The surface of the Methylococcaceae bacteriocin immunity protein that this nanobody covers is almost entirely helical. It presents a patch of aliphatic and aromatic side chains, interrupted by an aspartate and a histidine, and all three complementarity-determining regions (CDRs) of the 117-residue binder reach it. Every structure and binding effect described here is computed rather than measured.

Target sequence: MSEKDQQETLLMAIEDLKMHYQTLQNPCIALLIARYYRLLSLLNIAQNKQENYAAYAKTWLTRHINNPRHSQKIQHQLNDFIQLFEFNG

Starting nanobody: QVQLQESGGGLVQPGGSLRLSCAASGFVDSILIMRWYRQAPGEEREFVAFIFVFDGGTNYADSVKGRFTISRDNGKNTLYLQMNSLKPEDTAVYFCVALNFLPLLSWGQGTQVTVSS

Computed backbone of the complex, before any changes:
Amino acid sequence: MSEKDQQETLLMAIEDLKMHYQTLQNPCIALLIARYYRLLSLLNIAQNKQENYAAYAKTWLTRHINNPRHSQKIQHQLNDFIQLFEFNG
Amino acid sequence: QVQLQESGGGLVQPGGSLRLSCAASGFVDSILIMRWYRQAPGEEREFVAFIFVFDGGTNYADSVKGRFTISRDNGKNTLYLQMNSLKPEDTAVYFCVALNFLPLLSWGQGTQVTVSS
Repeated sequence: MSEKDQQETLLMAIEDLKMHYQTLQNPCIALLIARYYRLLSLLNIAQNKQENYAAYAKTWLTRHINNPRHSQKIQHQLNDFIQLFEFNG
Repeated sequence: QVQLQESGGGLVQPGGSLRLSCAASGFVDSILIMRWYRQAPGEEREFVAFIFVFDGGTNYADSVKGRFTISRDNGKNTLYLQMNSLKPEDTAVYFCVALNFLPLLSWGQGTQVTVSS
């Protein structure tokens, strides 16, 4: 998969995830958005874009890790997501 | 990987209905979002609808709202598109698409829908 194809796929995924996040505000979705922005920041693209994506990733990550209202159910979903990411890549 | 197989396309008169199916197989537990796209001859691919696997949340293109319904059978990993009140401008090849966690896109082969007056 080319760098261009990877960039397009990540951006499309982020837009879908943001659209869904607007309705439910599930922190697992926010962590996926943050991870996908981090992946964008690692691509061989213009440095100012890399830095912007890294900042977006940091913003999304901090917005949702420190939310004290997470239920145990949401935390289990989050842990399952993180483990799935590590196992698949 | 995920493999996708569409079915249910065909020829229908304006005002008619069709139901498209998309069967998913392979590493289906990694699927995050399932989508329908369509492409008419000489045009770019157009978003139709998607469903978010976690909670069944849906979104539709404005051109199909109120006429099309996306749904999913969790037990069989099958995506559906119920198309009602079909118009000639709905004529296109309809594609099923799955996005996984990586992310990686998987595309079906497409099924032809023809709405002919």

Numbering runs sequentially along each chain, without an antibody scheme, and residues belong to the binder unless assigned to the target. In the starting model, Arg35 forms a salt bridge with target Asp16, which Ile33 and Phe50 also touch. In CDR2, Phe52 lies against target His20 and Asp55 hydrogen-bonds to it. CDR3 is mainly nonpolar: Phe101 sits among target Leu32, Phe81, Leu84 and Phe85, while Leu99, Pro103 and Leu105 cover the target helix between Thr9 and Ala13. Each mutant is compared with its parent sequence, the best design at that point.

## Mutant 1: I33E/P103V

If I33E/P103V were made, binding would be expected to weaken. In the parent sequence, Ile33 of CDR1 touches target Asp16, and Pro103 rests on target Thr9, Leu10, Ala13 and Tyr36. The mutant cannot be placed reliably on the target. Repulsion between glutamate and aspartate is plausible, as is a loosened CDR3, but the two cannot be separated here. The starting sequence is kept.

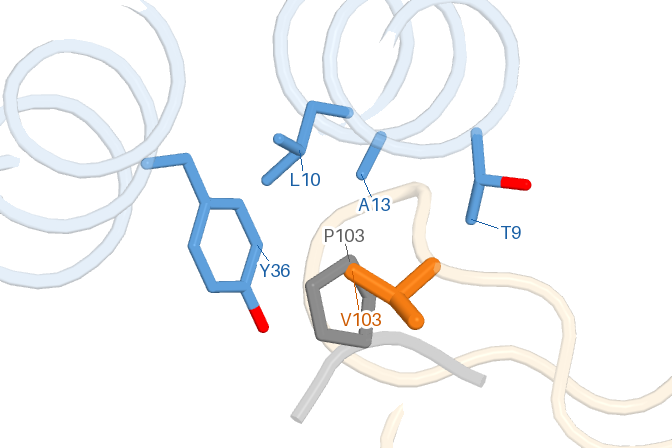
P103V laid onto the parent's pose beside target Thr9, Leu10, Ala13 and Tyr36, with the old side chain gray, the new one orange and target residues blue. These views use one predicted model apiece and draw its polar contacts as dashes; the text follows the consensus of the predictions, so the two can differ.

## Mutant 2: G57Y/L102A

Against the parent sequence, G57Y/L102A is predicted to be far better. Gly57 in CDR2 only grazes target His20, whereas Tyr57 lies across target Met19, His20 and Thr23, hydrogen-bonding to that methionine's backbone and to the threonine. Position 102 in CDR3 makes marginal contact with either side chain. Elsewhere, Phe52, Phe54 and Leu104 gain contacts with target Asp16, Ile29 and Met1, respectively, and Pro103 leaves target Ala13. The tyrosine's coverage of additional helix is an attractive explanation, although its effect is not isolated. Both substitutions are carried forward.

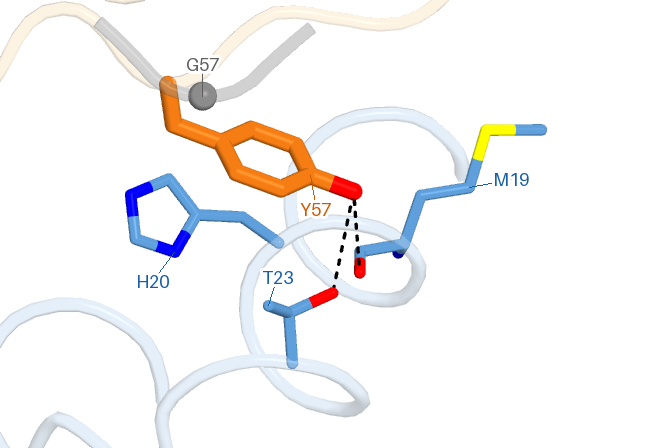
G57Y with target Met19, His20 and Thr23.

## Mutant 3: D55N

The D55N mutant is predicted to bind far less tightly than the parent sequence. Asp55 hydrogen-bonds to target His20, and with asparagine no dependable complex emerges. Because the amide is similar in size but neutral, the histidine probably favors a charged carboxylate as its partner. Asp55 stays.

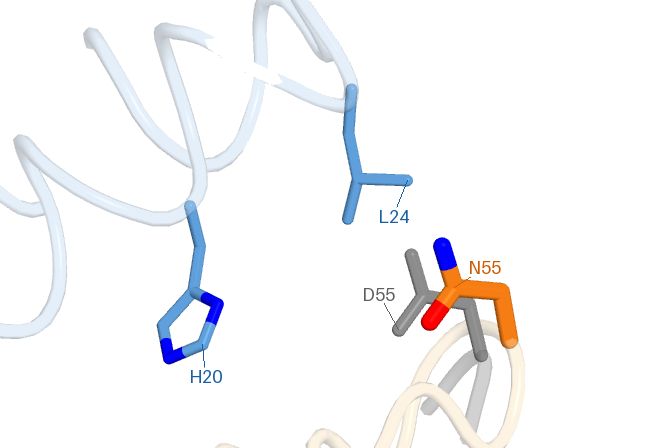
D55N with target His20 and Leu24.

## Mutant 4: P103V

Made alone, P103V would be expected to compromise binding severely. Pro103 contacts target Thr9, Leu10 and Tyr36, while the valine mutant has no well-defined binding mode. Valine is also small and nonpolar, which suggests that proline's ring shape or its restraint of the CDR3 backbone is what matters. The proline is retained.

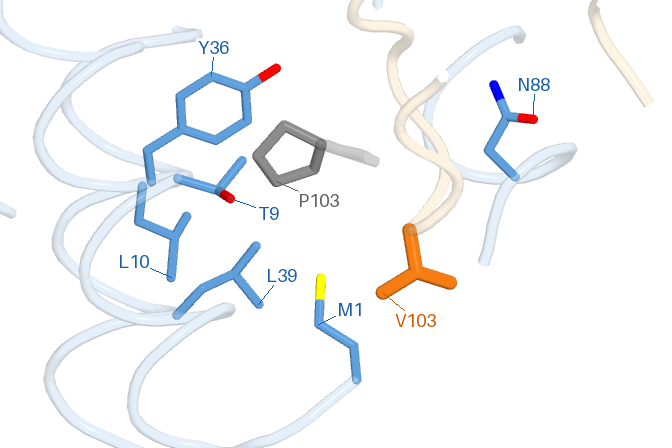
P103V laid onto the parent's pose, with target residues including Thr9, Leu10 and Tyr36.

## Mutant 5: I33W/F101Y

Relative to the parent sequence, I33W/F101Y is computed to be worse, and it is set aside. Trp33 reaches target Met12 and hydrogen-bonds to target Asp16, while Tyr101 keeps the contacts of phenylalanine. However, Phe50 loses target Met19, Phe52 loses target Asp16, and Tyr57 gives up its bond to the target backbone, although Phe54 gains target Cys28. The bulky indole may displace CDR2, or the added hydroxyl at 101 may suit its nonpolar surroundings poorly.

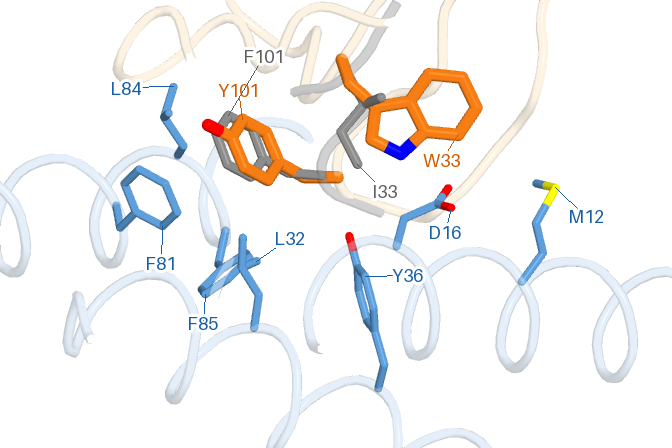
I33W/F101Y with target Met12, Asp16, Leu32, Tyr36, Phe81, Leu84 and Phe85.

## Mutant 6: I33W/P103F

The I33W/P103F mutant is modelled as binding much more weakly than the parent sequence, which is kept. Large aromatic groups replace Ile33, beside target Asp16, and Pro103, against target Thr9, Leu10 and Tyr36. No trustworthy structure shows where they go. Loss of the proline could suffice, given the result with valine, but crowding at either site may contribute.

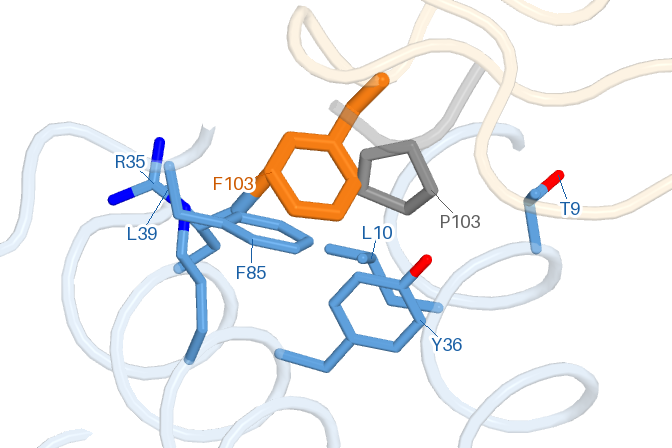
P103F with target Thr9, Leu10, Arg35, Tyr36, Leu39 and Phe85.

## Mutant 7: F27L/L104V

With F27L/L104V, predicted binding would be essentially untouched. Phe27 in CDR1 only brushes target Asn88, and leucine finds no steady partner. Leu104 in CDR3 rests on target Met1, which the shorter valine scarcely reaches. Both positions appear peripheral, and the parent sequence is unchanged.

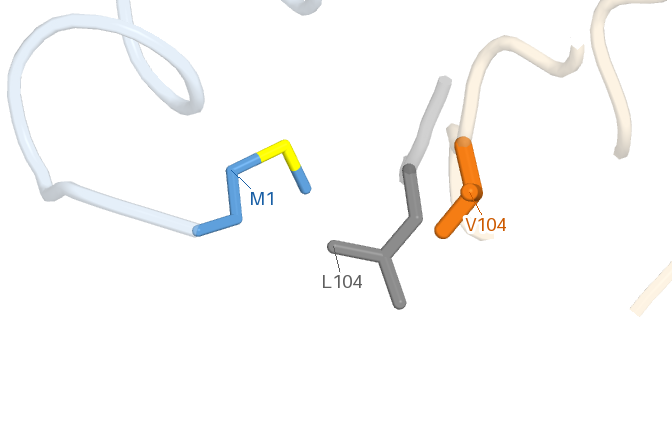
L104V with target Met1.

## Mutant 8: R35N/Y57L

Compared with the parent sequence, R35N/Y57L is predicted to be far worse and is not adopted. Its placement on the target is uncertain. Asparagine cannot reproduce the salt bridge from Arg35 to target Asp16, and a leucine side chain cannot make the hydrogen bonds of Tyr57 to target Met19 and Thr23. Either loss could be responsible.

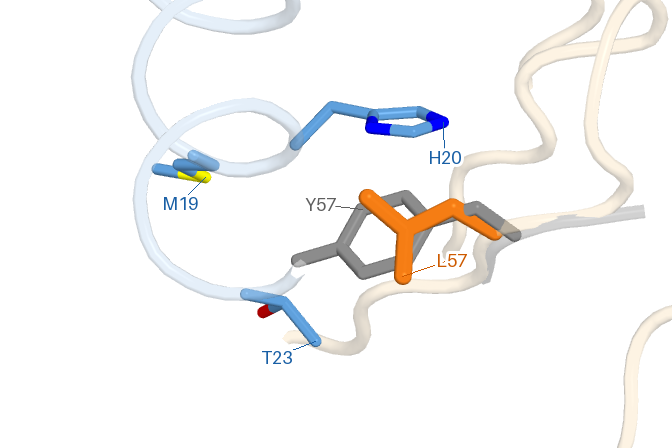
Y57L laid onto the parent's pose, with target Met19, His20 and Thr23.

## Mutant 9: F54T/L99F

The F54T/L99F mutant is expected to bind far less tightly than the parent sequence. Before substitution, Phe54 meets target Ile29 and Leu99 meets target Ala13; afterwards, no reliable arrangement is found. Threonine may supply too little nonpolar surface in CDR2, or phenylalanine may fit poorly between CDR3 and the helix. Neither is kept.

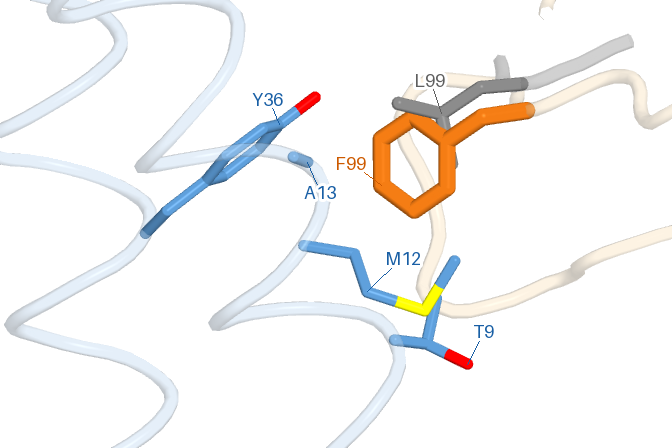
L99F with target Thr9, Met12, Ala13 and Tyr36.

## Mutant 10: N100V

If N100V were introduced, predicted binding would fall sharply. Asn100 hardly touches target Tyr36, yet the mutant has no convincing docked structure, so direct contacts do not explain the result. Asparagine may support a CDR3 conformation that β-branched valine disfavors, and it remains in place.

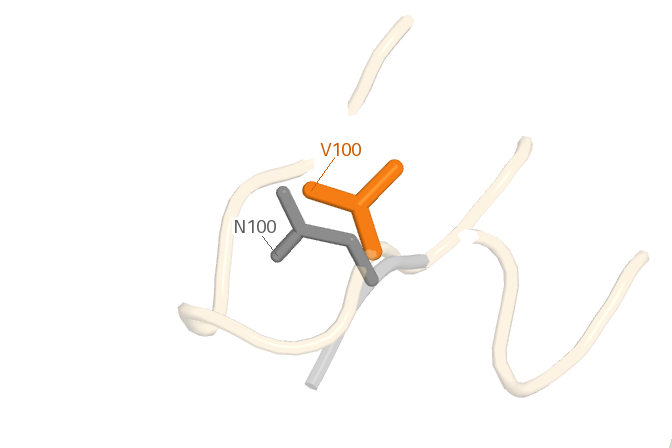
N100V, with no target residue near enough to be drawn.

## Mutant 11: F101L/L105A

Set against the parent sequence, F101L/L105A is computed to be much worse. Leu101 makes backbone hydrogen bonds with target Arg35 and Tyr36, but of the target's nonpolar cluster it holds only Phe85. Ala105 just skims target Thr9, where leucine covered target Thr9 and Met12. Reduced hydrophobic packing at one or both sites is the likely cost, and the pair is dropped.

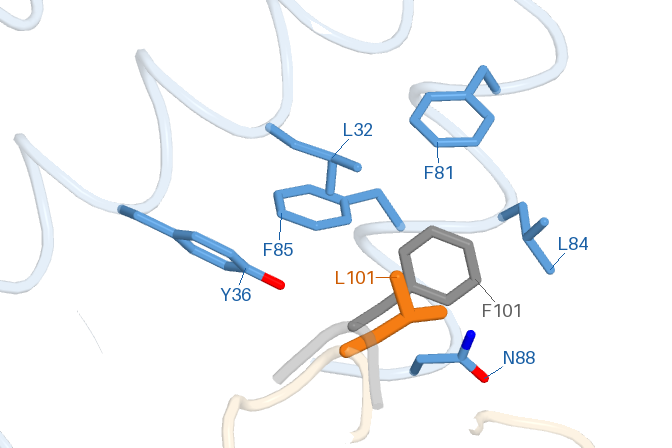
F101L with target Leu32, Tyr36, Phe81, Leu84, Phe85 and Asn88.

## Mutant 12: D55S/L105M

The D55S/L105M mutant has far weaker predicted binding than the parent sequence and is discarded. Its contacts cannot be assigned with confidence. Serine, like asparagine before it, removes the carboxylate facing target His20, which suggests a shared cause. A penalty from placing flexible methionine against target Thr9 and Met12 cannot be excluded.

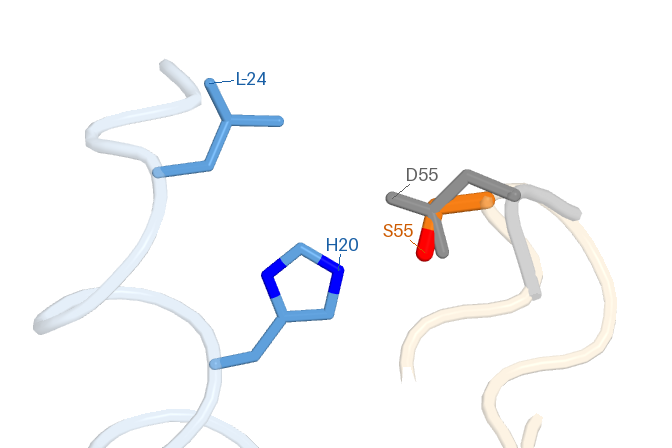
D55S laid onto the parent's pose, with target His20 and Leu24.

## Mutant 13: R35E/F50L

Were R35E/F50L made, binding would be expected to suffer greatly. Arg35 pairs with target Asp16, and Phe50 lies over target Asp16 and Met19; the mutant yields no credible complex. Charge reversal probably turns attraction into repulsion, while leucine offers less surface than the ring it replaces. The parent sequence stands.

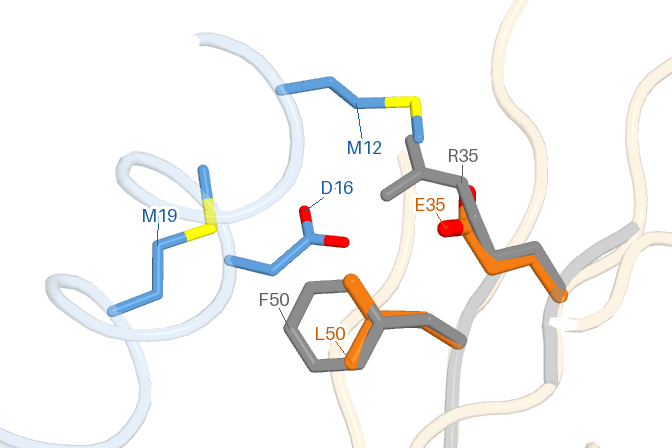
R35E/F50L laid onto the parent's pose, with target Met12, Asp16 and Met19.

## Mutant 14: F52Y/F101I

Beside the parent sequence, F52Y/F101I is predicted to be far worse and goes no further. Tyr52 keeps target His20 and Ile29 but loses target Asp16 and Leu17, and Phe54 separates from target Ile29. Ile101 preserves the backbone bond to target Tyr36 while giving up target Leu32 and Leu84. Thinner packing in both loops plausibly accounts for the decline.

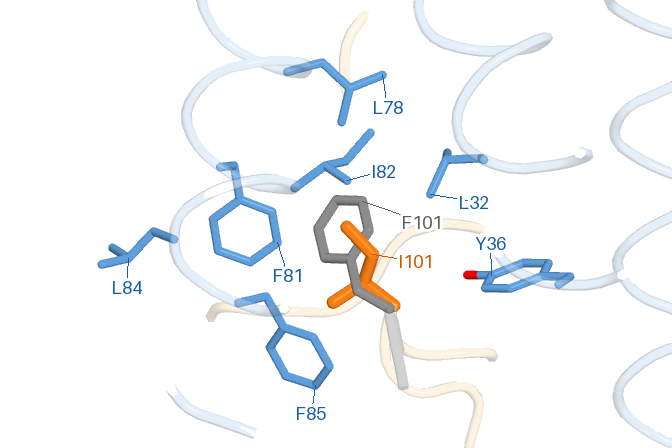
F101I with target residues including Leu32, Tyr36, Phe81, Leu84 and Phe85.

## Mutant 15: S30P/L104R

The S30P/L104R mutant is predicted to bind more tightly than the parent sequence. Ser30 lightly touches target Asn88 and Leu104 contacts target Met1, but neither replacement has a persistent target partner, so the contacts leave the gain unexplained. Proline might stiffen CDR1, or arginine might better suit an exposed part of CDR3. Both substitutions enter the parent sequence.

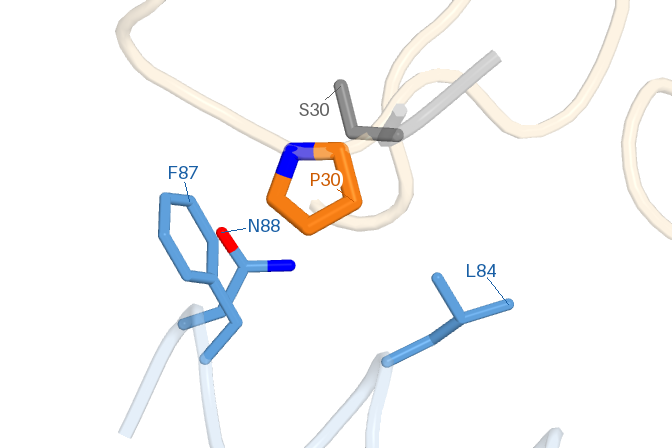
S30P with target Leu84, Phe87 and Asn88.

## Mutant 16: I33Q

If I33Q were made, binding would be expected to improve. Isoleucine merely lies against target Asp16, whereas glutamine hydrogen-bonds to it. The gain comes despite Phe50, Leu99 and Leu105 losing contact with target Met19, Ala13 and Thr9, respectively. A slender, neutral donor appears to suit this carboxylate; tryptophan also bonded to it, but with much greater bulk and alongside another substitution. Gln33 is carried forward.

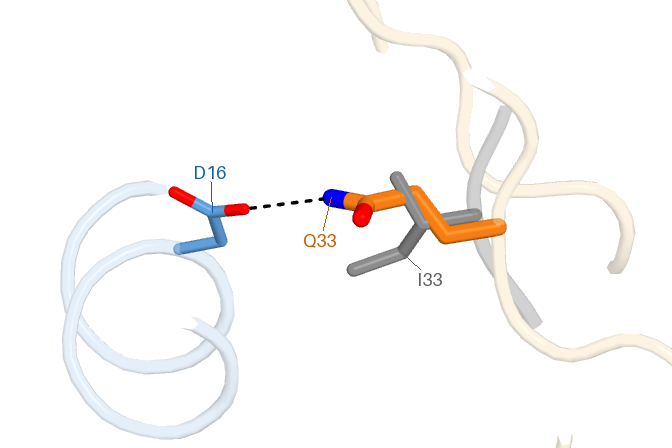
I33Q with target Asp16.

## Mutant 17: Q33R

Against the updated parent sequence, Q33R is computed to be far worse, so glutamine stays. Arg33 forms a salt bridge with target Asp16, and Phe50, Tyr57 and Leu99 recover interactions with target Met19, Thr23 and Ala13, respectively. Packing is lost between Asp55 and target His20, and between Leu99 and target Met12. These exchanges do not readily explain so large a decline. A second arginine may crowd or repel Arg35, which already engages the same aspartate.

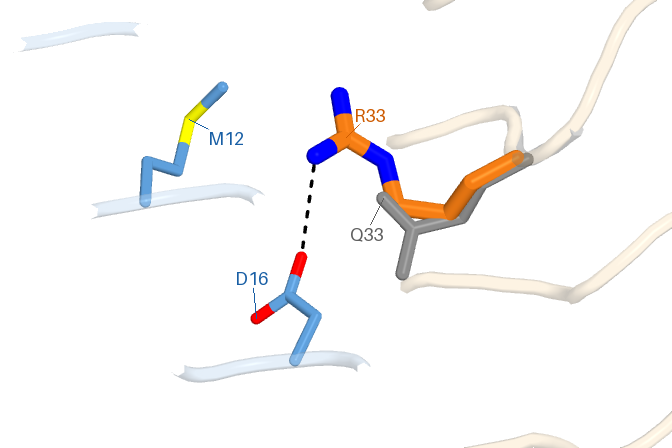
Q33R with target Met12 and Asp16, the old binder laid onto the new pose.

## Mutant 18: R35N/F52Y

The R35N/F52Y mutant is modelled as binding far less tightly than the parent sequence and is not retained. No reliable geometry is obtained. Asparagine removes the charge paired with target Asp16, and tyrosine adds a hydroxyl to the ring that meets target Asp16, Leu17 and His20. Each substitution also occurs in an earlier unfavorable pair, but neither is examined alone.

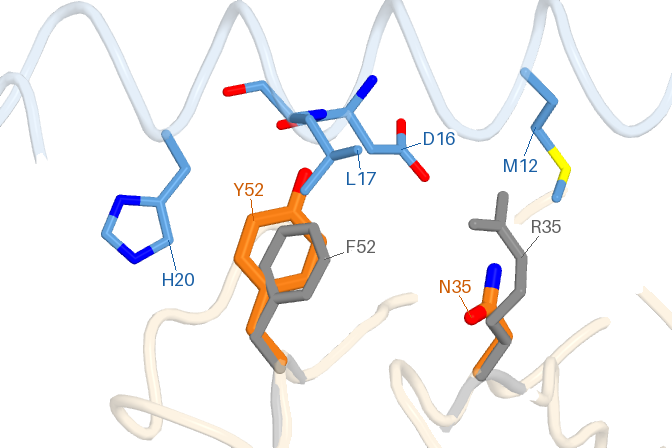
R35N/F52Y laid onto the parent's pose, with target Met12, Asp16, Leu17 and His20.

## The resulting design

The best design overall combines S30P/I33Q/G57Y/L102A/L104R. It is predicted to be far better than the starting nanobody, and its interface is modelled with confidence.

Final sequence: QVQLQESGGGLVQPGGSLRLSCAASGFVDPILQMRWYRQAPGEEREFVAFIFVFDGYTNYADSVKGRFTISRDNGKNTLYLQMNSLKPEDTAVYFCVALNFAPRLSWGQGTQVTVSS

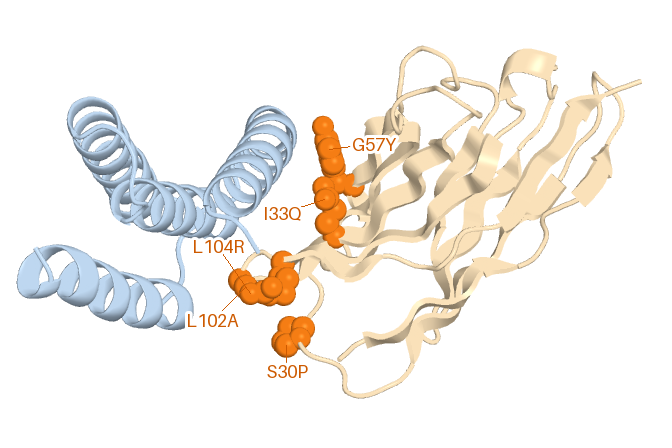
The whole final complex, with the target pale blue, the binder pale orange and side chains that differ from the start as orange spheres.

The predictions favor a binder that meets target Asp16 with one positive charge, Arg35, and a neutral hydrogen-bond donor, Gln33, flanked by the rings of Phe50 and Phe52. Around target His20, they favor a carboxylate at position 55 and a tyrosine at 57 that extends to target Met19 and Thr23. The nonpolar surface is best served by Phe54 on target Ile29, Leu99 on target Met12, Phe101 on target Leu32, and Pro103 against target Thr9, Leu10 and Tyr36. Asn100 is preferred despite its scant contact. Single substitutions support the preferences at 33, 55, 100 and 103, while the rest are inferred from pairs.

Peripheral positions 27, 30, 102 and 104 appear to leave the most room for variation. The predictions argue against a charged or bulky residue at 33, loss of the charge at 35 or 55, aliphatic replacements for Phe101, and substitutions at 100 or 103 that could reshape CDR3.